# Designing a nanobody against a nucleoid-associated protein

The starting design is a nanobody (VHH) that sits across a β-sheet and an adjoining helix of a nucleoid-associated protein from a Halanaerobiaceae bacterium. Every structure and outcome here is predicted by computer, and none is measured.

Starting binder: QVQLVESGGGLVQAGGSLRLSCAASGSISRTGSMGWYRQAPGKQRELVATIDFDGSAKYADSVKGRFTISRDNAKNTVYLQMNSLKPEDTAVYYCRHSQATPDGRVYYWGQGTQVTVSS

Target: MDMNNMLEQVNFIREKLAALGEELKTVSIEGTDSNNILTAVVSGNGIVRNYFFNPDQIGSINKENLIQAIVEATNDALKKARKYEIDRKKEIAGNVNIPDMPGLF

Here is the predicted structure of the unmutated complex.
């Protein structure tokens, strides 16, 4: 194994992961509840930013279904944020052939 | 700026099938949502189906099991396969792209394509 080539690959992935960390702070990810009552907006690093009622679901809303919609939409958005990060990390690792190194990803 | 162009609408007999396409161009958000909405004469526009960037889809109860939404990210295109069509499915079908921003949301709509289901 060429050690210089491996070190270059590790440094490249470190730089891309740092850039991903900054990207996650600015990307916006949506989640919705199963009844499409509202949309949660979170950042790629999991910060809740906003909620919007879906304009096509303005029918009967009560305290109970609103609370449930908040929980569902928030969790959906957070799940998608985790998937976005995982997919981006796979893209970064897919550009570099690195041996299995726990903690790098 | 995002532009959306629908195609695939037309006249079909009840029980038949159609496939709608929506080609998106411009500054498409990698994390944006795509969807199909429809509006019948005299009715409010209603959600038909949505698909998020992760491939997860949601459907209105009235089309569940008959319609399938899918997306081809390489072509920036979303599809709606409509099977077992009923006269009640007659409407103008609109494609929508939704992009979340830190301070809000932006919606982009297509011009719509007519679907007519004869009895």
């Amino acid at each position: 194994m060429d050690m210089n080539n491996m070190l270059e690959q590790v440094n490249f992935i470190r730089e891309k992961l740092a850039a991903l960390g900054e990207e996650l702070k600015t990307v916006s990810i949506e989640g919705t509840d199963s009844n499409n009552i509202l949309t949660a907006v979170v950042s790629g690093n999991g910060i809740v930013r906003n909620y919007f009622f879906n304009p096509d679901q303005i029918g009967s809303i009560n305290k109970e279904n609103l609370i449930q919609a908040i929980v569902e939409a928030t969790n959906d958005a957070l799940k998608k944020a985790r998937k976005y990060e995982i997919d981006r990390k796979k893209e970064i690792a897919g550009n570099v052939n690195i041996p299995d190194m726990p903690g790098l990803f | 700026q995002v532009q959306l162009v629908e195609s695939g609408g037309g006249l079909v007999q009840a029980g038949g099938s159609l496939r709608l396409s929506c080609a998106a161009s411009g500054s498409i958000s990698r994390t944006g949502s795509m969807g199909w909405y429809r509006q019948a004469p005299g009715k409010q526009r209603e959600l038909v189906a949505t698909i998020d960037f992760d491939g997860s889809a949601k459907y209105a109860d009235s089309v569940k099991g008959r319609f399938t939404i899918s997306r081809d990210n390489a072509k920036n295109t979303v599809y709606l396969q409509m099977n077992s069509l009923k006269p009640e499915d007659t409407a103008v079908y609109y494609c929508r792209h939704s992009q979340a921003t830190p301070d809000g949301r932006v919606y982009y709509w297509g011009q719509g394509t007519q679907v007519t289901v004869s009895s």

Numbering runs sequentially along each chain, not by an antibody scheme. In the binder's CDR1, R30 forms a salt bridge with target E91. In CDR2, D52 pairs with target K80, while F53 lies against target I29, K80 and Y84. CDR3 meets the sheet through A100 and R105.

Each round changes the parent sequence, the best binder so far.

## Round 1: D54E+Q99Y+P102T

Binder D54 rests on target K80 and K83, while Q99 grazes target E30 and P102 target S28. The changes are predicted to destabilize the complex. No reliable pose emerges, and the cost cannot be assigned to any one change.

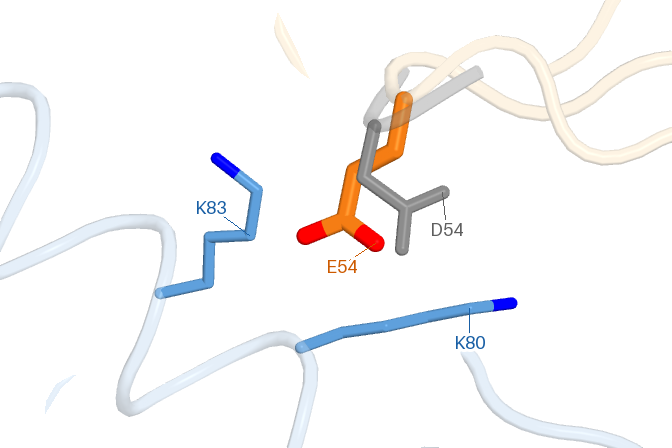
D54E near target K80 and K83, with the old side chain gray, the new one orange and target residues blue. Only one of the repeated predictions is pictured each time, with dashes for its possible hydrogen bonds; the text follows the consensus of the predictions, so the two can differ.

## Round 2: K58I

Binder K58 brushes target T32 and D33. Isoleucine leaves predicted stability about the same, so the parent sequence stays. It skims target T32 and N36, apparently trading one marginal contact for another.

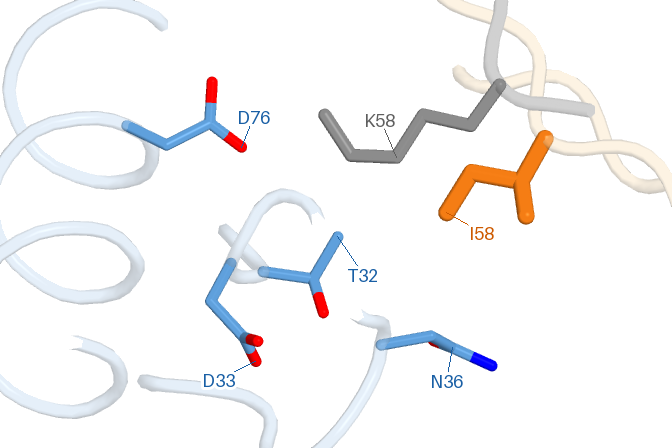
K58I with target T32, D33, N36 and D76.

## Round 3: T31W

Binder T31 nestles against target V27, I29 and Y84 and hydrogen-bonds to the backbone of target S28. Tryptophan is predicted to destabilize the complex greatly. The binder cannot be placed with confidence; the indole is probably too bulky for this spot.

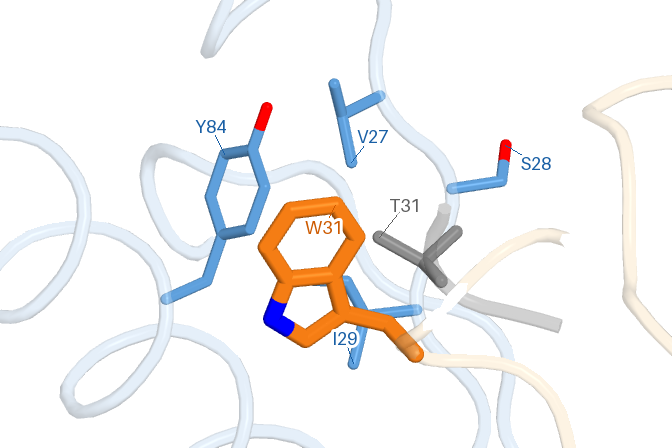
T31W among target V27, S28, I29 and Y84.

## Round 4: G104P

Binder G104 lightly contacts target F52. Proline is predicted to be roughly neutral and is not kept. It makes no lasting contact itself. Binder P102 gains a backbone hydrogen bond to target N50 while A100 and R105 lose theirs to target E30 and T39, so the effects may cancel.

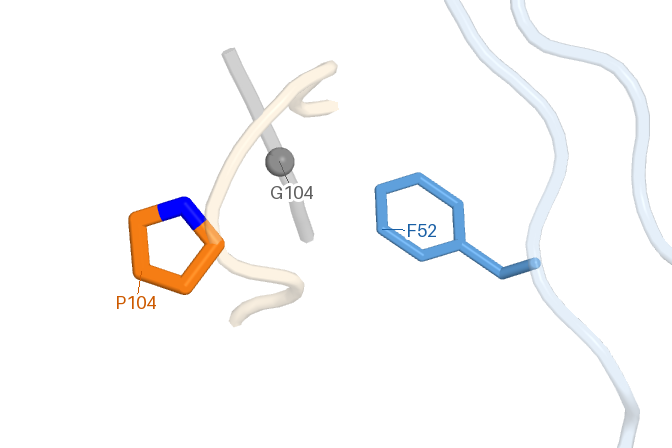
G104P beside target F52.

## Round 5: G104T

The same glycine, at the edge of target F52, becomes threonine. This is predicted to stabilize the complex, and G104T joins the parent sequence. T104 still only grazes target F52. Binder P102 gains the bond to target N50, but it also did with proline, so the contacts do not explain the benefit.

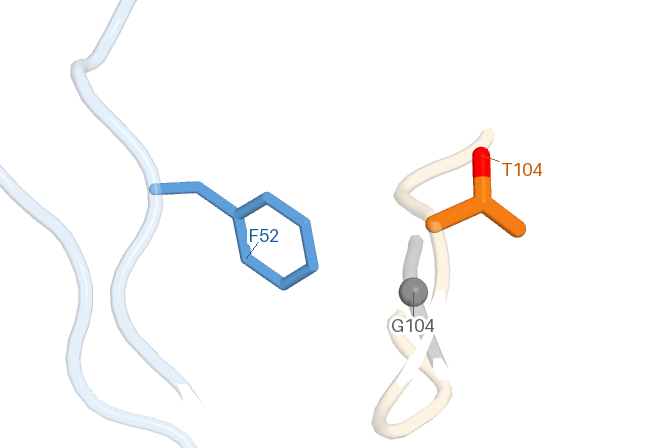
G104T beside target F52.

## Round 6: T31Y+F53Q+T104L

Binder T31 and F53 both lie against target I29 and Y84, and T104 brushes target F52. The prediction is a strongly destabilized complex, with no dependable pose. Crowding at 31 and losing the ring at 53 are plausible causes, though neither is isolated.

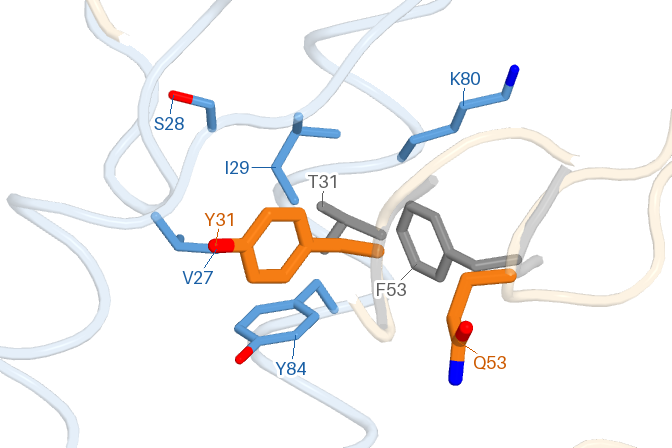
T31Y+F53Q with target V27, S28, I29, K80 and Y84.

## Round 7: D54Q+P102H+Y107K

Binder D54 leans on target K80, P102 contacts target R49 and N50, and Y107 skims target P55. Together the changes are predicted to destabilize the complex. Q54 bonds to the backbone of target K80, but H102 loses the bond to target N50 and K107 finds no steady partner. Binder D52 and S56 also lose contacts with target K80, so the losses may outweigh the gain.

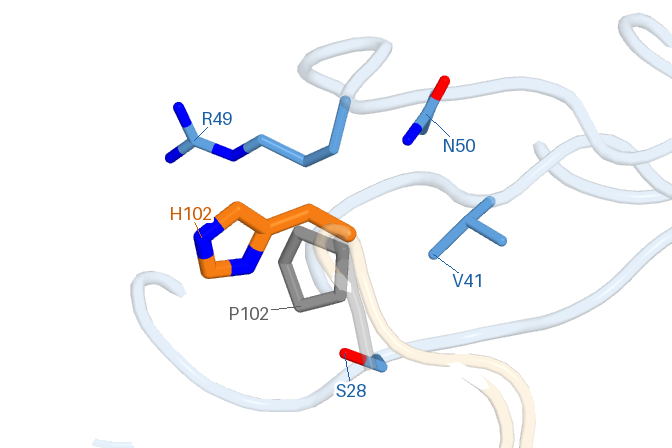
P102H near target S28, V41, R49 and N50.

## Round 8: S98L+D103N+T104P

All three binder residues make glancing contacts: S98 with target E30, D103 with target N50 and F52, and T104 with target F52. Destabilization is predicted. Local contacts shift little, but binder D52 no longer packs against target K80 and S56 loses its hydrogen bond there, suggesting an indirect effect.

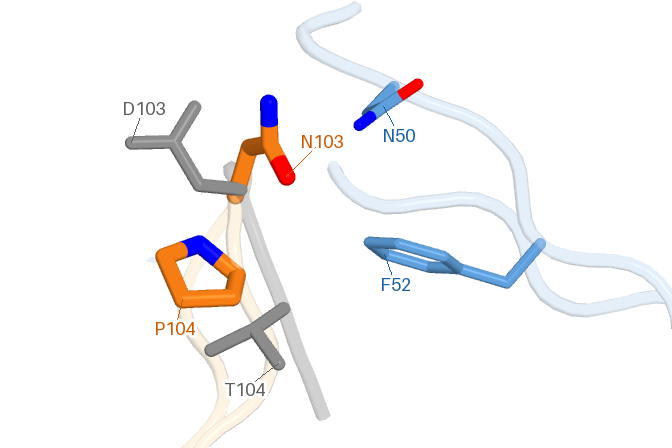
D103N+T104P with target N50 and F52.

## Round 9: S56N

Binder S56 hydrogen-bonds to target K80. Asparagine is predicted to destabilize the complex. N56 holds no steady contact, and although binder D54 gains a salt bridge to target K83, packing is lost at target K80 and Y84. The cost may come from this wider shift of CDR2.

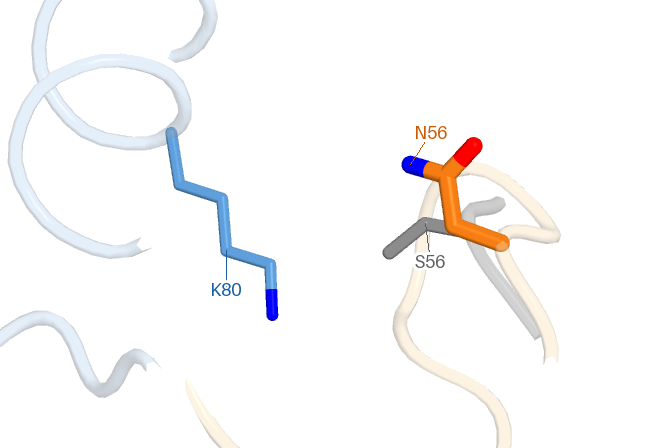
S56N beside target K80.

## Round 10: D54V+T101V+T104H

Binder D54 rests on target K80, T101 grazes target S28, V41 and F52, and T104 grazes target F52. Predicted stability hardly moves, and the parent sequence stays. V54 lies against target K80 and K83, perhaps offsetting the contacts that binder D52 and S56 lose with target K80.

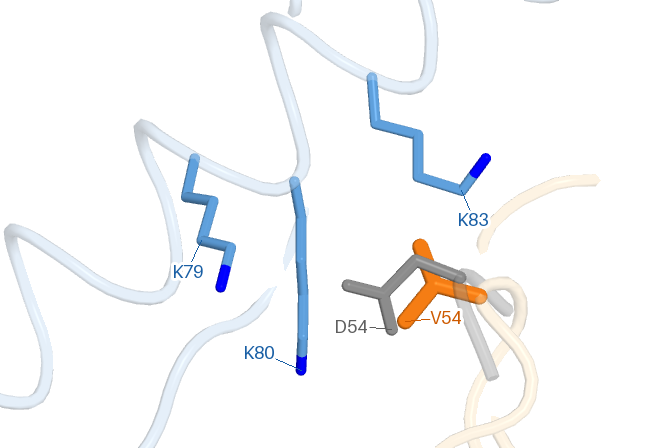
D54V with target K79, K80 and K83.

## Round 11: D54W+S56D+R105Y

Binder D54 and S56 contact target K80, while R105 bonds to target T39 and N54 and lies on target F52. The set is predicted to have little net effect and is not adopted. W54 covers target I29, K80, K83 and Y84, binder D56 pairs with target K80, and Y105 bonds to target E30. Losing binder R30's salt bridge to target E91 may help cancel these gains.

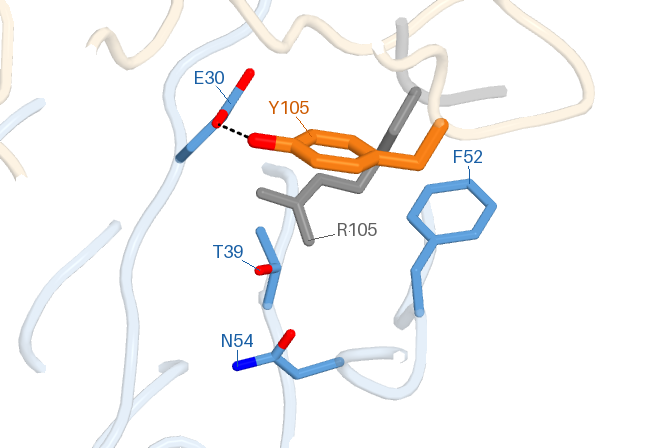
R105Y with target E30, T39, F52 and N54.

## Round 12: S56I+A100E+Y107D

Binder S56 bonds to target K80, A100 sits against target E30 with a backbone hydrogen bond, and Y107 brushes target P55. The changes are predicted to destabilize the complex severely. No trustworthy pose results. Repulsion between binder E100 and target E30 is one possible cause.

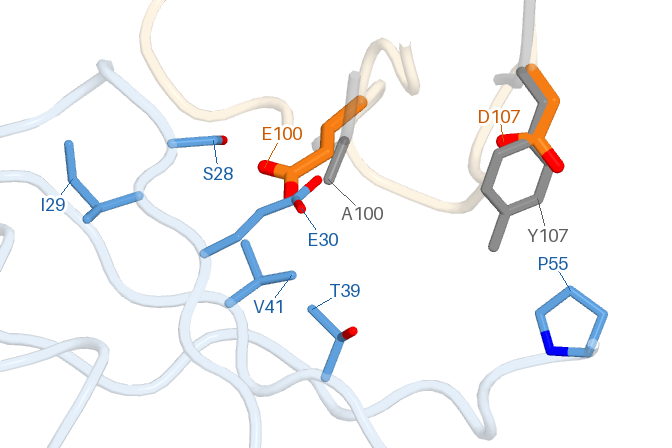
A100E+Y107D, laid onto the parent's pose, near target E30, V41 and P55.

## Round 13: A100V+R105L+V106T

Binder A100 contacts target E30, R105 meets target T39, F52 and N54, and V106 has no steady partner. This set is predicted to stabilize the complex greatly, and all three changes enter the parent sequence.

V100 fits against target S28, E30 and V41. L105 keeps the packing on target T39 and F52 without arginine's hydrogen bonds, and binder S98 gains a bond to target E30. A better nonpolar fit to the sheet is the likely reason, though no change is tested alone.

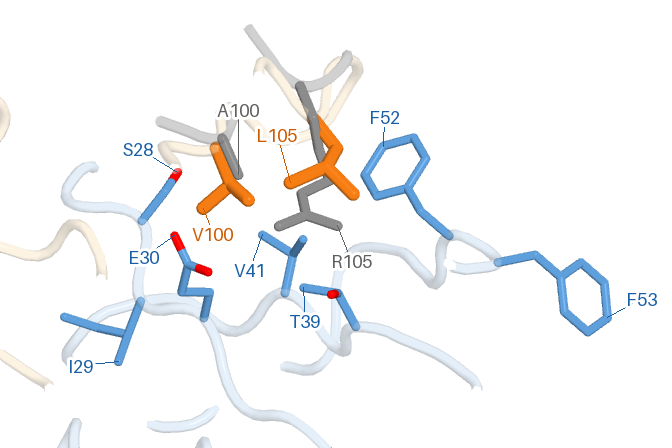
A100V+R105L with target S28, E30, T39, V41 and F52.

## Round 14: A57T+D103Y+Y107L

Binder A57 has no lasting contact, D103 skims target N50 and F52, and Y107 now rests on target P55. The model predicts a stabilized complex, and the set is carried forward. The new residues touch much what the old ones did. The benefit may be indirect, as binder R30 gains packing on target R88 and framework W109 on target D56.

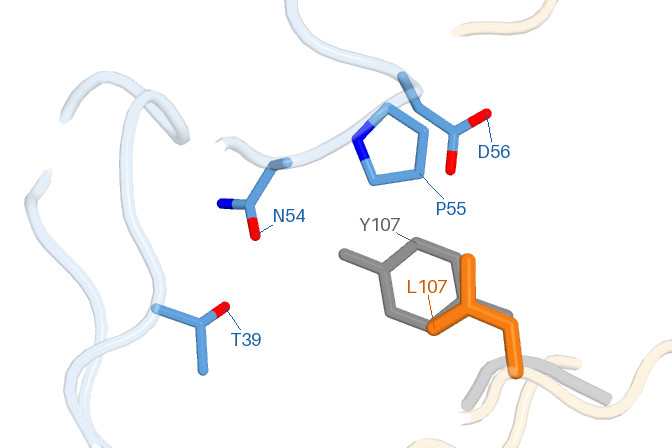
Y107L near target T39, N54, P55 and D56.

## Round 15: S56N+K58F+V100P

Binder S56 bonds to target K80, K58 now bonds to target T32 and pairs with target D76, and V100 covers target S28, E30 and V41. A large destabilization is predicted, and the pose is uncertain. S56N was already unfavorable alone; removing the charge at 58 and the backbone NH at 100 may add to the cost.

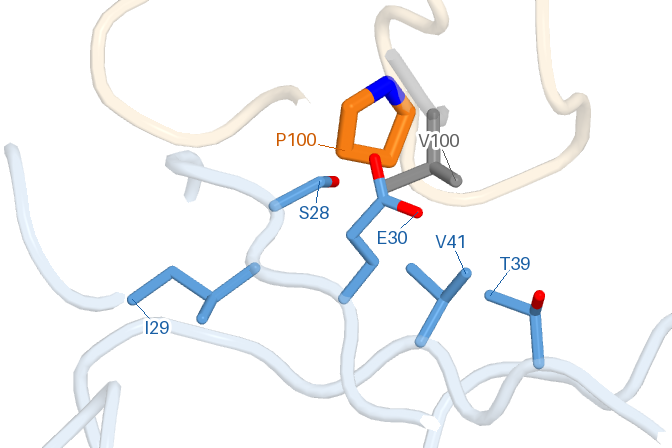
V100P with target S28, E30 and V41.

## Round 16: F53L+S56E+P102T

Binder F53 lies against target I29, K80 and Y84, S56 bonds to target K80, and P102 to target N50. These changes are predicted to destabilize the complex sharply. L53 reaches only target K80 and K83, E56 pairs with target K79, and T102 keeps its bond while adding contact with target R49. Lost aromatic packing is a likely contributor.

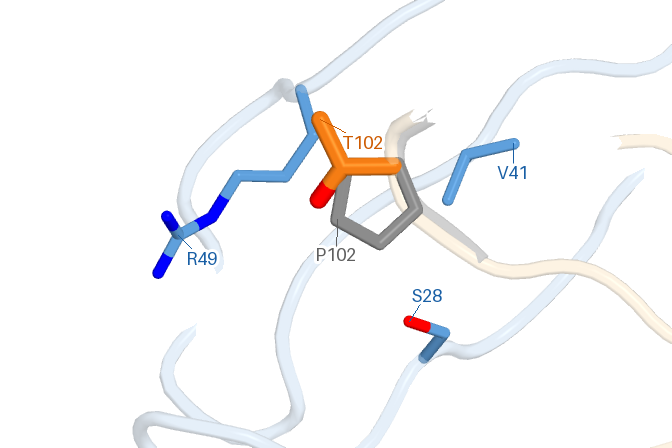
P102T near target S28, V41 and R49.

## Round 17: S33H+S98N+V100H

Target E30 is grazed by binder S33, hydrogen-bonded by S98 and covered by V100. The combination is predicted to destabilize the complex heavily. No convincing pose is found, perhaps because the larger side chains crowd the same glutamate.

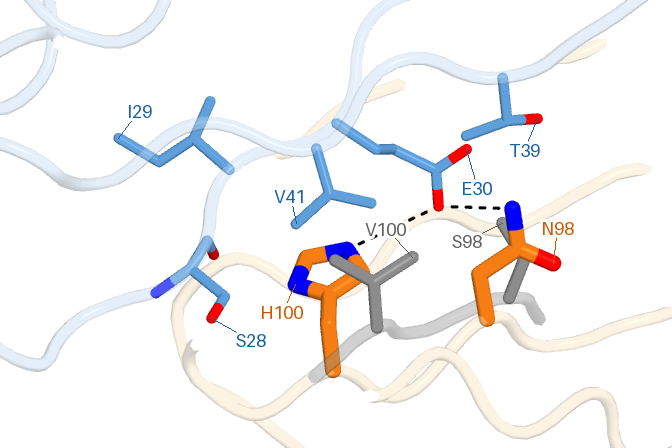
S98N+V100H with target S28, E30, T39 and V41.

## Round 18: S98L

Binder S98, hydrogen-bonded to target E30, now changes alone. Leucine is predicted to destabilize the complex greatly, leaving no reliable pose. It removes the hydroxyl and adds bulk. The set containing S98L in round 8 cost less, possibly because that parent had no such bond to lose.

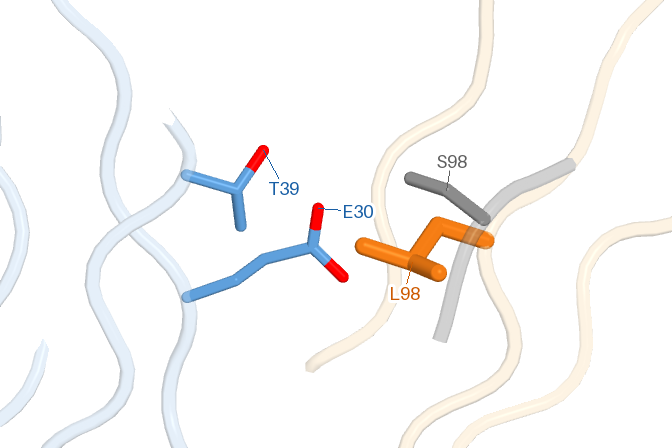
S98L, laid onto the parent's pose, beside target E30 and T39.

## The final design

The best design comes from round 14 and carries A57T+A100V+D103Y+G104T+R105L+V106T+Y107L. Its interface is confidently modelled, and its complex is predicted to be far more stable than the starting one.

Final binder: QVQLVESGGGLVQAGGSLRLSCAASGSISRTGSMGWYRQAPGKQRELVATIDFDGSTKYADSVKGRFTISRDNAKNTVYLQMNSLKPEDTAVYYCRHSQVTPYTLTLYWGQGTQVTVSS

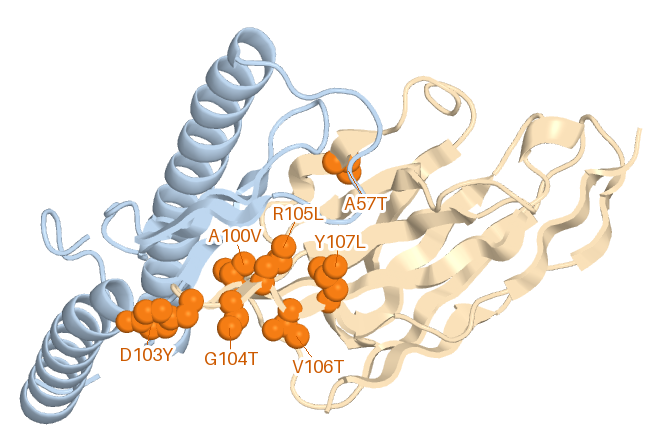
The whole final complex, with the target pale blue, the binder pale orange and side chains that differ from the start as orange spheres.

## What this target wants

On the sheet, the predictions favor moderately sized nonpolar side chains: binder V100 against target S28, E30 and V41, together with L105 against target T39 and F52. They also favor serine at 98, bonded to target E30, and threonine over glycine at 104. Nearby, binder L107 meets target P55, and framework Y37, R45 and W109 engage target D56.

Toward the helix, the predictions favor a small T31 and an aromatic F53 against target I29 and Y84. Polar partners complete the binder's interface: D52 and S56 for target K80, K58 for target D76, and R30 for target E91. Binder position 54 appears more tolerant, accepting valine or tryptophan within neutral combinations.

The predictions disfavor bulk at binder positions 31 and 98, and asparagine at 56. With less certainty, since these changes come only in combinations, they also disfavor replacing F53 or placing glutamate, proline or histidine at 100.